How a nanobody's side chains suit one face of ATP synthase subunit delta

What is the target? It is the delta subunit of the F1 part of ATP synthase from Paracholeplasma, and the chain shown may be only one domain of it. In bacterial ATP synthases, this subunit helps hold the catalytic head to the membrane-bound part of the enzyme.

Target sequence: MSSLSYQYAEALYALAVEQKQTDAMVSELKQFISQYHGQLESLLNHPKVSTSDKKSLISGLNLNPLMVHFLYVLIDNQRLMEVHAILNSYQTLLDQQHQVLRAKVYSNKPLSKTELEGIKVALQTKLNRTAHLENVIDPTIVGGIKIAYEGNVVDHTINQFIASLSETLKA

What is the binder? It is a nanobody, a single antibody domain of 115 residues that reaches its target mainly through three loops, CDR1, CDR2 and CDR3. Residues are numbered sequentially along each chain as shown, not by an antibody scheme.

Starting binder sequence: QVQLVESGGGLVQAGGSLRLSCAASGFDFSGWARYWYRQAPGKEREWVAAIIPSSGFTEYADSVKGRFTISRDNAKNTVYLQMNSLKPEDTAVYYCYVQAGREYWGQGTQVTVSA

Modelled complex:
């Protein structure tokens, strides 16, 4: 059974990926946890302190807005006590995903599932990393694809890519 | 330049009262939780009282509940600690503290309670 803490970590990770802040959120969680002791912890878990007051305590900390909003969600759901477990789960997710390469594949028309899987396999083999592809339609592309990842751009025709894939499979 | 300045400390006999003040300058601290801490010689600094800015909710360490009262005057950018029924165990340096993006501590004011 997946723990509730893991589900919260997955949600934070997904938002952090979207905003390109996955590594920063580890630091933000650690920064909050370093302050989450003594009286701040007591007040944040105090049964007579309103949710609004607890959120005001969070706003007084020097934290990234994404982390602030995440902590508000934990307060609303009475899950702030889970924050240590959430950090552990997030670190596990981050460690696993550091091997994940995110690439955009630009094409004139939508690529088939078979075409996308072929590109994914070739890219993973060439770079020895797990890849996640997003197909982005760009009508200005003629007779090929453009692959962009981590500041690199590679321009291939479909035939050239298929040839590259064939070479990788024979190795 | 942000400063928190405590005042009102002194020597008092057991059973007596003192009122501490903490005035902020260079910074309006009325929007943040404000705290009193104390540190007796040879001991770790310990929390005494807190006031939350939105509702004015107050909370106290068990050792001072019913004897100490934290209050505020936001117009004067000041927080107070009224200390009644003082005991020798209350002898300490008292500090004002605010966390508003970073930690701010006052210089402290000495309170000495004689038997």
């Amino acid at each position: 059974m997946s723990s509730l803490s893991y589900q919260y970590a997955e949600a934070l990770y997904a938002l952090a990926v979207e905003q390109k802040q996955t590594d920063a959120m580890v630091s933000e969680l650690k920064q909050f946890i370093s302050q989450y002791h003594g009286q701040l912890e007591s007040l944040l878990n105090h049964p007579k302190v309103s949710t609004s007051d607890k959120k005001s305590l969070i706003s007084g900390l020097n934290l990234n807005p994404l982390m602030v909003h995440f902590l508000y969600v934990l307060i609303d759901n009475q899950r702030l006590m889970e924050v240590h477990a959430i950090l552990n789960s997030y670190q596990t997710l981050l460690d696993q995903q550091h091997q994940v390469l995110r690439a955009k594949v630009y094409s004139n028309k939508p690529l088939s599932k078979t075409e996308l899987e072929g590109i994914k396999v070739a890219l993973q083999t060439k770079l020895n990393r797990t890849a996640h592809l997003e197909n982005v339609i760009d009508p200005t592309i003629v007779g090929g694809i453009k692959i962009a990842y981590e500041g690199n751009v590679v321009d291939h025709t479909i035939n050239q890519f298929i040839a590259s894939l064939s070479e990788t499979l024979k190795a | 330049q942000v400063q928190l300045v405590e005042s009102g400390g002194g020597l008092v006999q057991a059973g007596g009262s003192l009122r501490l003040s903490c005035a902020a300058s260079g910074f309006d601290f009325s929007g943040w939780a404000r705290y009193w801490y104390r540190q007796a010689p040879g001991k770790e600094r310990e929390w005494v009282a807190a006031i939350i800015p939105s509702s004015g909710f107050t909370e106290y360490a068990d050792s001072v509940k019913g004897r100490f009262t934290i209050s505020r005057d936001n117009a004067k950018n000041t927080v107070y600690l009224q200390m009644n029924s003082l005991k020798p165990e209350d002898t300490a340096v008292y500090y004002c503290y605010v966390q508003a993006g970073r930690e701010y501590w006052g210089q402290g004011t000495q309170v000495t309670v004689s038997a």

Where does the binder sit? The modelled site is a compact stretch of the target. Its helices contribute Q35, Q39, L40, L43, S52, D53, S56, L57, S59 and G60, and its loops contribute H46, K48, V49, S50, L61 and N62. The site is therefore a greasy patch around L43, V49 and L57, edged by polar groups and one acid, D53.

How does the starting binder hold on? In CDR1, W32 lies against target G60 and Y35 against L43. Framework W47 covers Q39. In CDR2, I52 nestles among V49, D53 and L57, S54 and S55 hydrogen-bond to D53, and F57 covers K48 and V49. In CDR3, Q99 hydrogen-bonds to Q35 and touches L61, while G101 and G60 pair backbone to backbone.

How are outcomes decided? Structures and outcomes alike are computed: a structure prediction model's view of the interface sets each verdict, and no assay has been run. Each round is compared with the current lead, the best design up to that point.

Round 1: what does F57I do in CDR2, where an aromatic ring gives way to a branched aliphatic chain?

Result: predicted affinity is far lower, and the starting design stays the current lead. F57 covers target K48 and V49, but with I57 the model finds no placement it trusts. Isoleucine is still greasy, so the likely loss is the flat, wide aromatic surface.

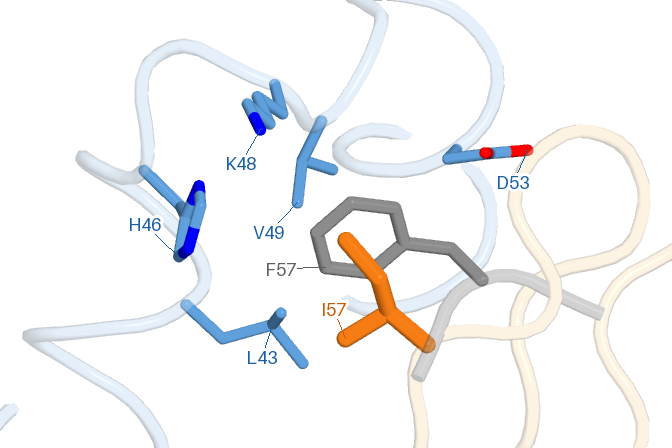
F57I in close-up, with the old side chain gray, the new one orange and target residues, including K48 and V49, blue. Here and below, any dashes link polar atoms that lie close in one sampled model; the text goes by what most predictions agree on, which may be fewer bonds.

Round 2: what does G101L do in CDR3, adding a bulky side chain where there is none?

Result: the modelled interface deteriorates sharply, and the lead is unchanged. G101 pairs with target G60 through backbone atoms alone, and no reliable pose survives with L101. Leucine's added bulk is the probable problem in this design.

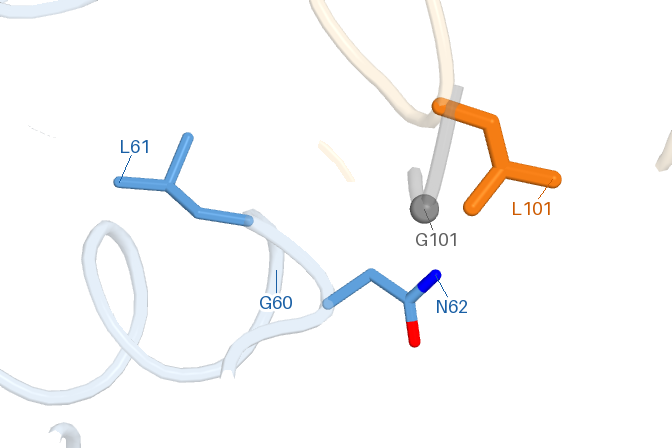
G101L in close-up, beside target residues G60, L61 and N62.

Round 3: what do I52L and S55H in CDR2 do together with A100D in CDR3?

Result: the predicted effect is strongly negative, so none of the three is carried forward. Before the change, I52 fills the space by V49, D53 and L57, S55 hydrogen-bonds to D53 through both backbone and side chain, and A100 only grazes G60. Afterwards the model cannot settle on a pose. The round does not show which mutation is to blame.

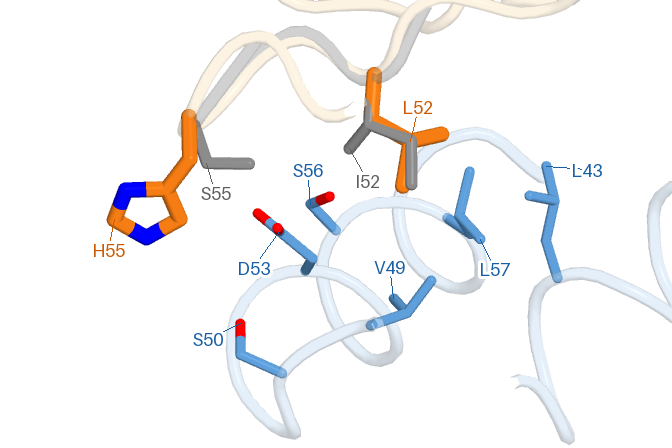
I52L and S55H, laid onto the earlier design's pose, near target residues V49, D53 and L57.

Round 4: what does F57A do, cutting the CDR2 phenylalanine back to a single methyl group?

Result: predicted binding is greatly reduced, and the lead stays put. The ring's cover over target K48 and V49 goes, and the binding pose is no longer dependable. Alanine is probably too small to fill the space.

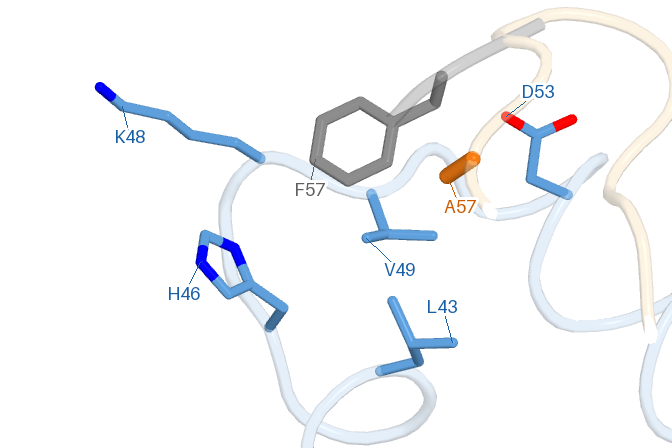
F57A in close-up, with target residues K48 and V49 among those drawn.

Round 5: what does S55H do by itself, placing a larger ring in the middle of CDR2?

Result: predicted affinity falls a long way, and S55 is kept. This serine makes two kinds of hydrogen bond to target D53, one from its backbone and one from its side chain. With H55 the model has no firm pose. Histidine can also hydrogen-bond, so its greater size is the likelier obstacle.

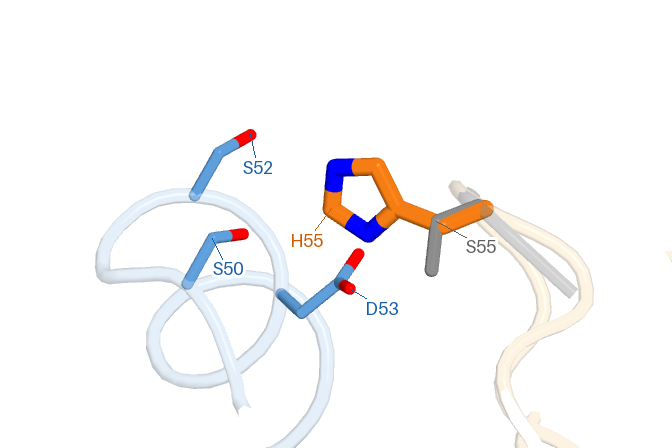
S55H, laid onto the earlier design's pose, near target residues S50, S52 and D53.

Round 6: what does S54N do, exchanging one small polar CDR2 side chain for a slightly longer one?

Result: the modelled interface improves, and the S54N design becomes the current lead. S54 has a single hydrogen-bonding partner, target D53. N54 bonds to both S52 and D53, and its backbone also bonds to D53. Asparagine's longer amide side chain plausibly lets it serve two polar neighbors at once.

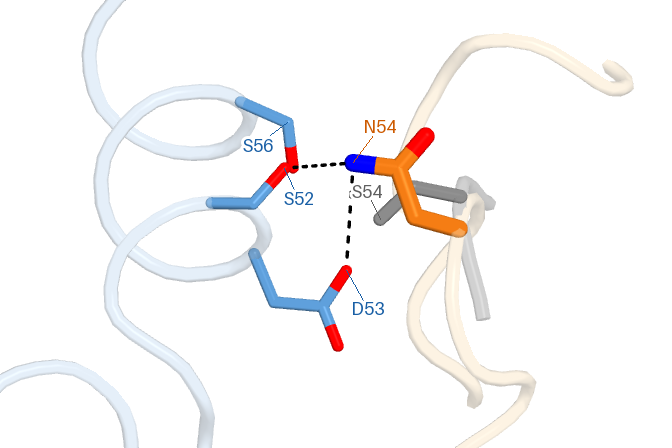
S54N in close-up, with target residues S52, D53 and S56.

Round 7: what does E59R do, reversing the charge at the far end of CDR2?

Result: the predicted effect is heavily negative, and E59 remains. In the lead, E59 rests against target L43 and hydrogen-bonds to H46. With R59 no trustworthy pose appears. An acid suits a histidine partner better than a second basic group does, which may explain the drop.

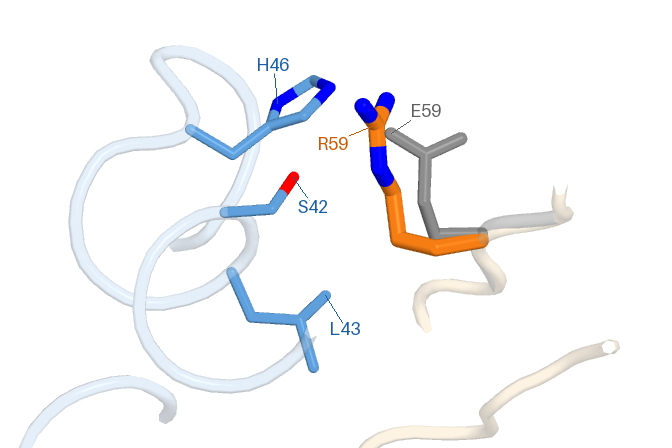
E59R, laid onto the earlier design's pose, near target residues S42, L43 and H46.

Round 8: what does I52L do alone, now that N54 is in place?

Result: predicted binding is improved, and L52 joins N54 in the new lead. I52 touches target L43, D53 and L57, while L52 touches L43, V49 and D53. Nearby, N54 gains contact with S52, including a side-chain hydrogen bond to its backbone, though Y35 loses its touch on Q39. The two side chains are equal in size and greasiness, so the difference probably lies in leucine's shape.

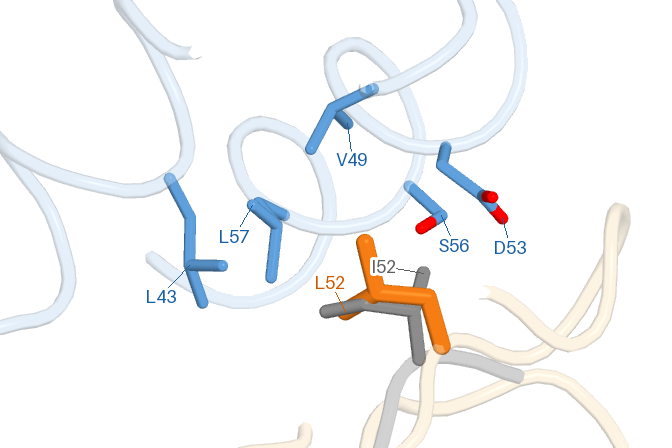
I52L in close-up, with target residues L43, V49, D53 and L57 among those drawn.

Round 9: what do G56V and F57H in CDR2 do together with G101L in CDR3?

Result: the modelled interface is far worse, and the lead does not move. G56 only brushes target D53, F57 covers H46, K48 and V49, and G101 keeps its backbone pairing with G60. With all three replaced, the pose cannot be relied on. The loss belongs to the group, although G101L also fails alone in the starting design.

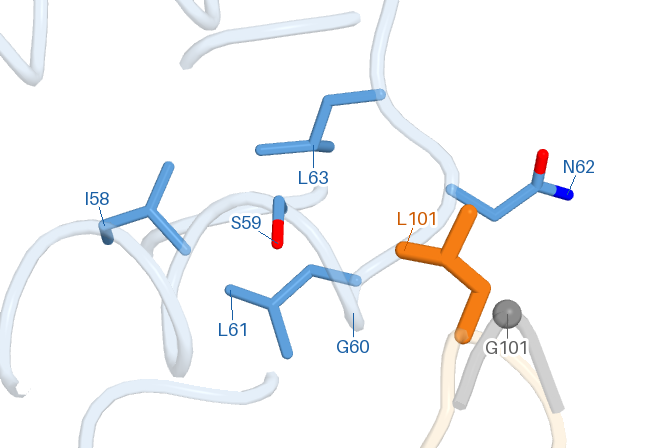
G101L, laid onto the earlier design's pose, near target residues G60, L61 and N62.

Round 10: what does Y35W do in CDR1, trading one aromatic side chain for a larger one?

Result: predicted affinity is higher, and W35 enters the current lead. The listed contact is the same before and after, since both side chains lie against target L43, so the contacts do not explain the gain. Tryptophan's larger nonpolar surface may suit a leucine better.

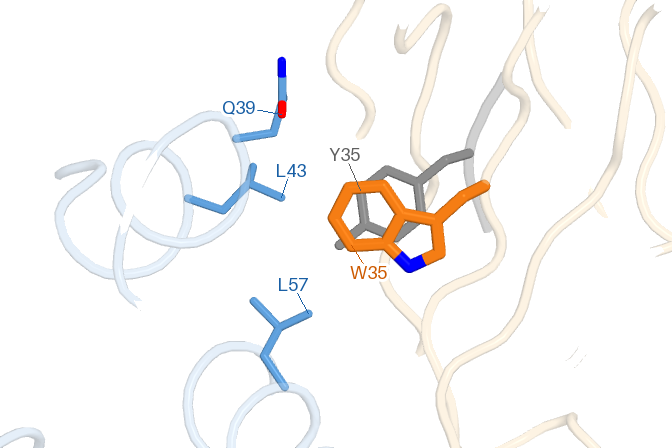
Y35W in close-up, with target residues Q39, L43 and L57.

Round 11: what does R102L do in CDR3, removing a positive charge?

Result: predicted binding is essentially unchanged, so the lead keeps R102. The arginine is only marginally in reach of target G60, and L102 has no lasting contact with the target. A residue that does so little at the interface can probably change at little cost.

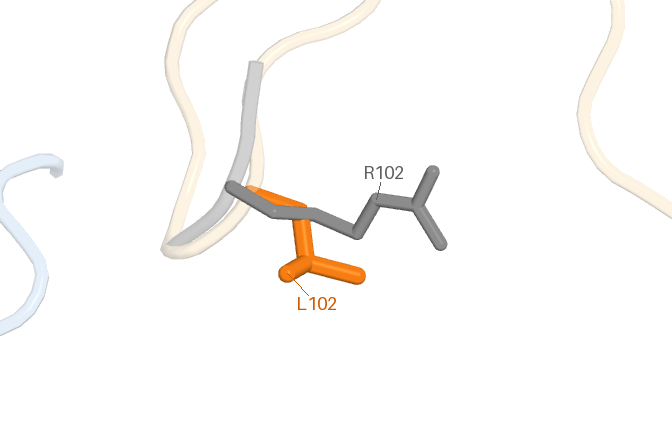
R102L in close-up, with no target residue near enough to be drawn.

Round 12: what do L52F and N54S in CDR2 do together with Q99Y in CDR3?

Result: the predicted effect is strongly negative, and the lead holds. The round replaces L52, which sits among target L43, V49, D53 and L57; N54, which hydrogen-bonds to S52 and D53; and Q99, which hydrogen-bonds to Q35 and touches L61. No credible pose remains. Three contact residues change at once, so the blame cannot be divided.

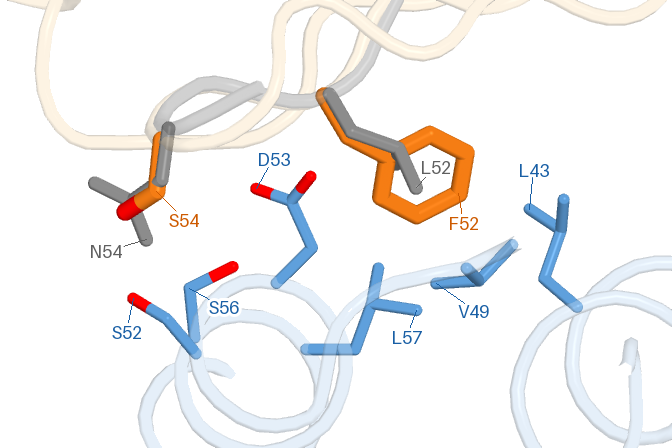
L52F and N54S, laid onto the earlier design's pose, near target residues V49, S52, D53 and L57.

Round 13: what do P53Y and F57Q in CDR2 do together with Q99I in CDR3?

Result: predicted affinity is much lower, and nothing is carried forward. P53 lightly grazes target D53 and S56, F57 spans L43, H46, K48 and V49, and Q99 reaches Q35 and L61. The changed binder has no pose the model stands behind. Losing the ring at 57 may contribute, but the round does not isolate it.

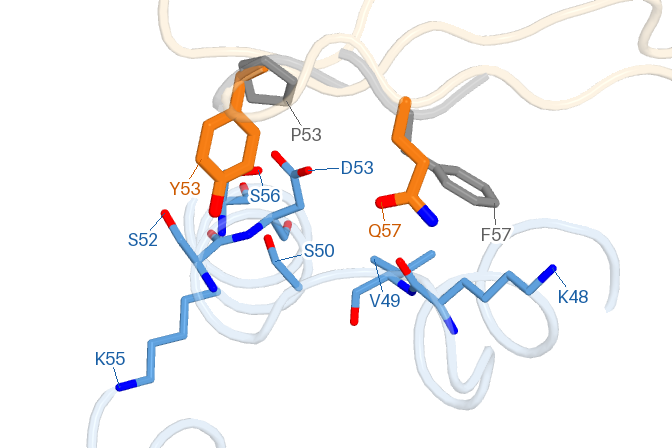
P53Y and F57Q, laid onto the earlier design's pose, near target residues K48, V49, D53 and S56.

Round 14: what does P53R do alone, putting a long, charged side chain in CDR2?

Result: the modelled interface deteriorates badly, and P53 stays. This happens even though R53 gains a hydrogen bond to target S56 and lies against it. Next door, N54 loses its contact with S52, including the side-chain hydrogen bond to its backbone. The long arginine perhaps disturbs its neighbor, at a cost beyond what its new bond repays.

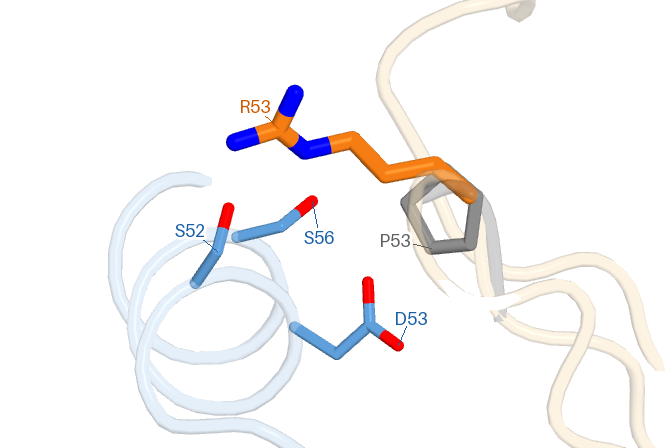
P53R in close-up, with target residues S52, D53 and S56.

Round 15: what do W32R in CDR1 and A100N and G101L in CDR3 do together?

Result: predicted binding is improved, and all three mutations enter the lead. W32 has only slight contact with target S56, S59 and G60, whereas R32 hydrogen-bonds to the backbone of S56 and S59 and to the side chain of S59. N100 still only skims G60, and L101 keeps the backbone pairing with G60. Q99 loses its hydrogen bond to Q35. Arginine's new polar contacts are a plausible source of the gain, but the three are not tested apart.

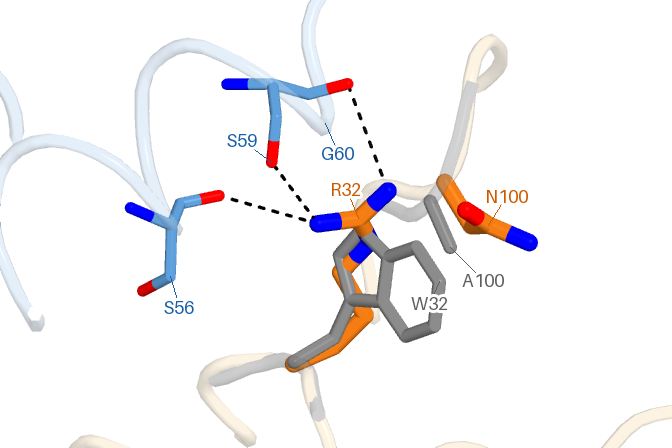
W32R and A100N in close-up, with target residues S56, S59 and G60.

Which design comes out best? It is the one from round 15, carrying W32R, Y35W, I52L, S54N, A100N and G101L. Its interface is predicted with confidence and rated far better than the starting design's.

Final binder sequence: QVQLVESGGGLVQAGGSLRLSCAASGFDFSGRARWWYRQAPGKEREWVAAILPNSGFTEYADSVKGRFTISRDNAKNTVYLQMNSLKPEDTAVYYCYVQNLREYWGQGTQVTVSA

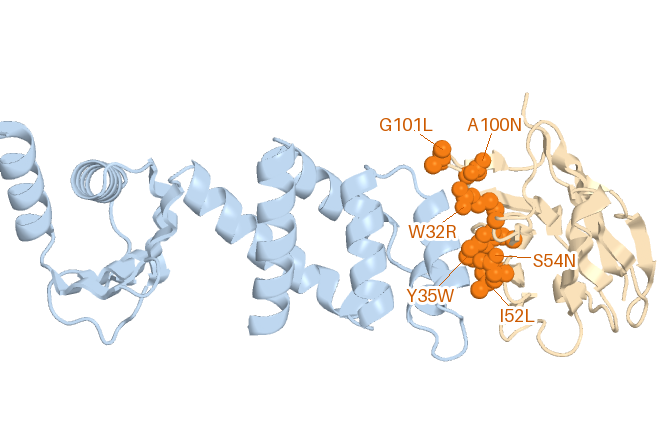
The whole final complex, with the target pale blue, the binder pale orange and the side chains that differ from the start shown as orange spheres.

What does this target want from a binder? The predictions favor a CDR2 that fits closely. Position 57 wants phenylalanine over L43, H46, K48 and V49: isoleucine and alanine each fail alone, and histidine and glutamine fail within groups. Position 52 favors leucine over isoleucine in the greasy patch.

Which polar contacts matter? Position 54 favors asparagine, which bonds to S52 and D53, and position 55 favors a small serine facing D53. At 59, glutamate near H46 is preferred to arginine.

What about the other loops? Position 35 favors a broad aromatic, with tryptophan ahead of tyrosine beside L43. Arginine at 32 looks promising near S56 and S59, but it is tested only in company. Q99 touches L61, and its bond to Q35 seems dispensable, since the best design lacks it. Position 102 tolerates change.

What is best avoided? The predictions speak against histidine at 55, a reversed charge at 59 and arginine at 53, where a new hydrogen bond does not make up for the disturbance. Leucine at 101 depends on its surroundings: it fails alone in the starting design, yet sits in the best one, where the backbone pairing with G60 is kept.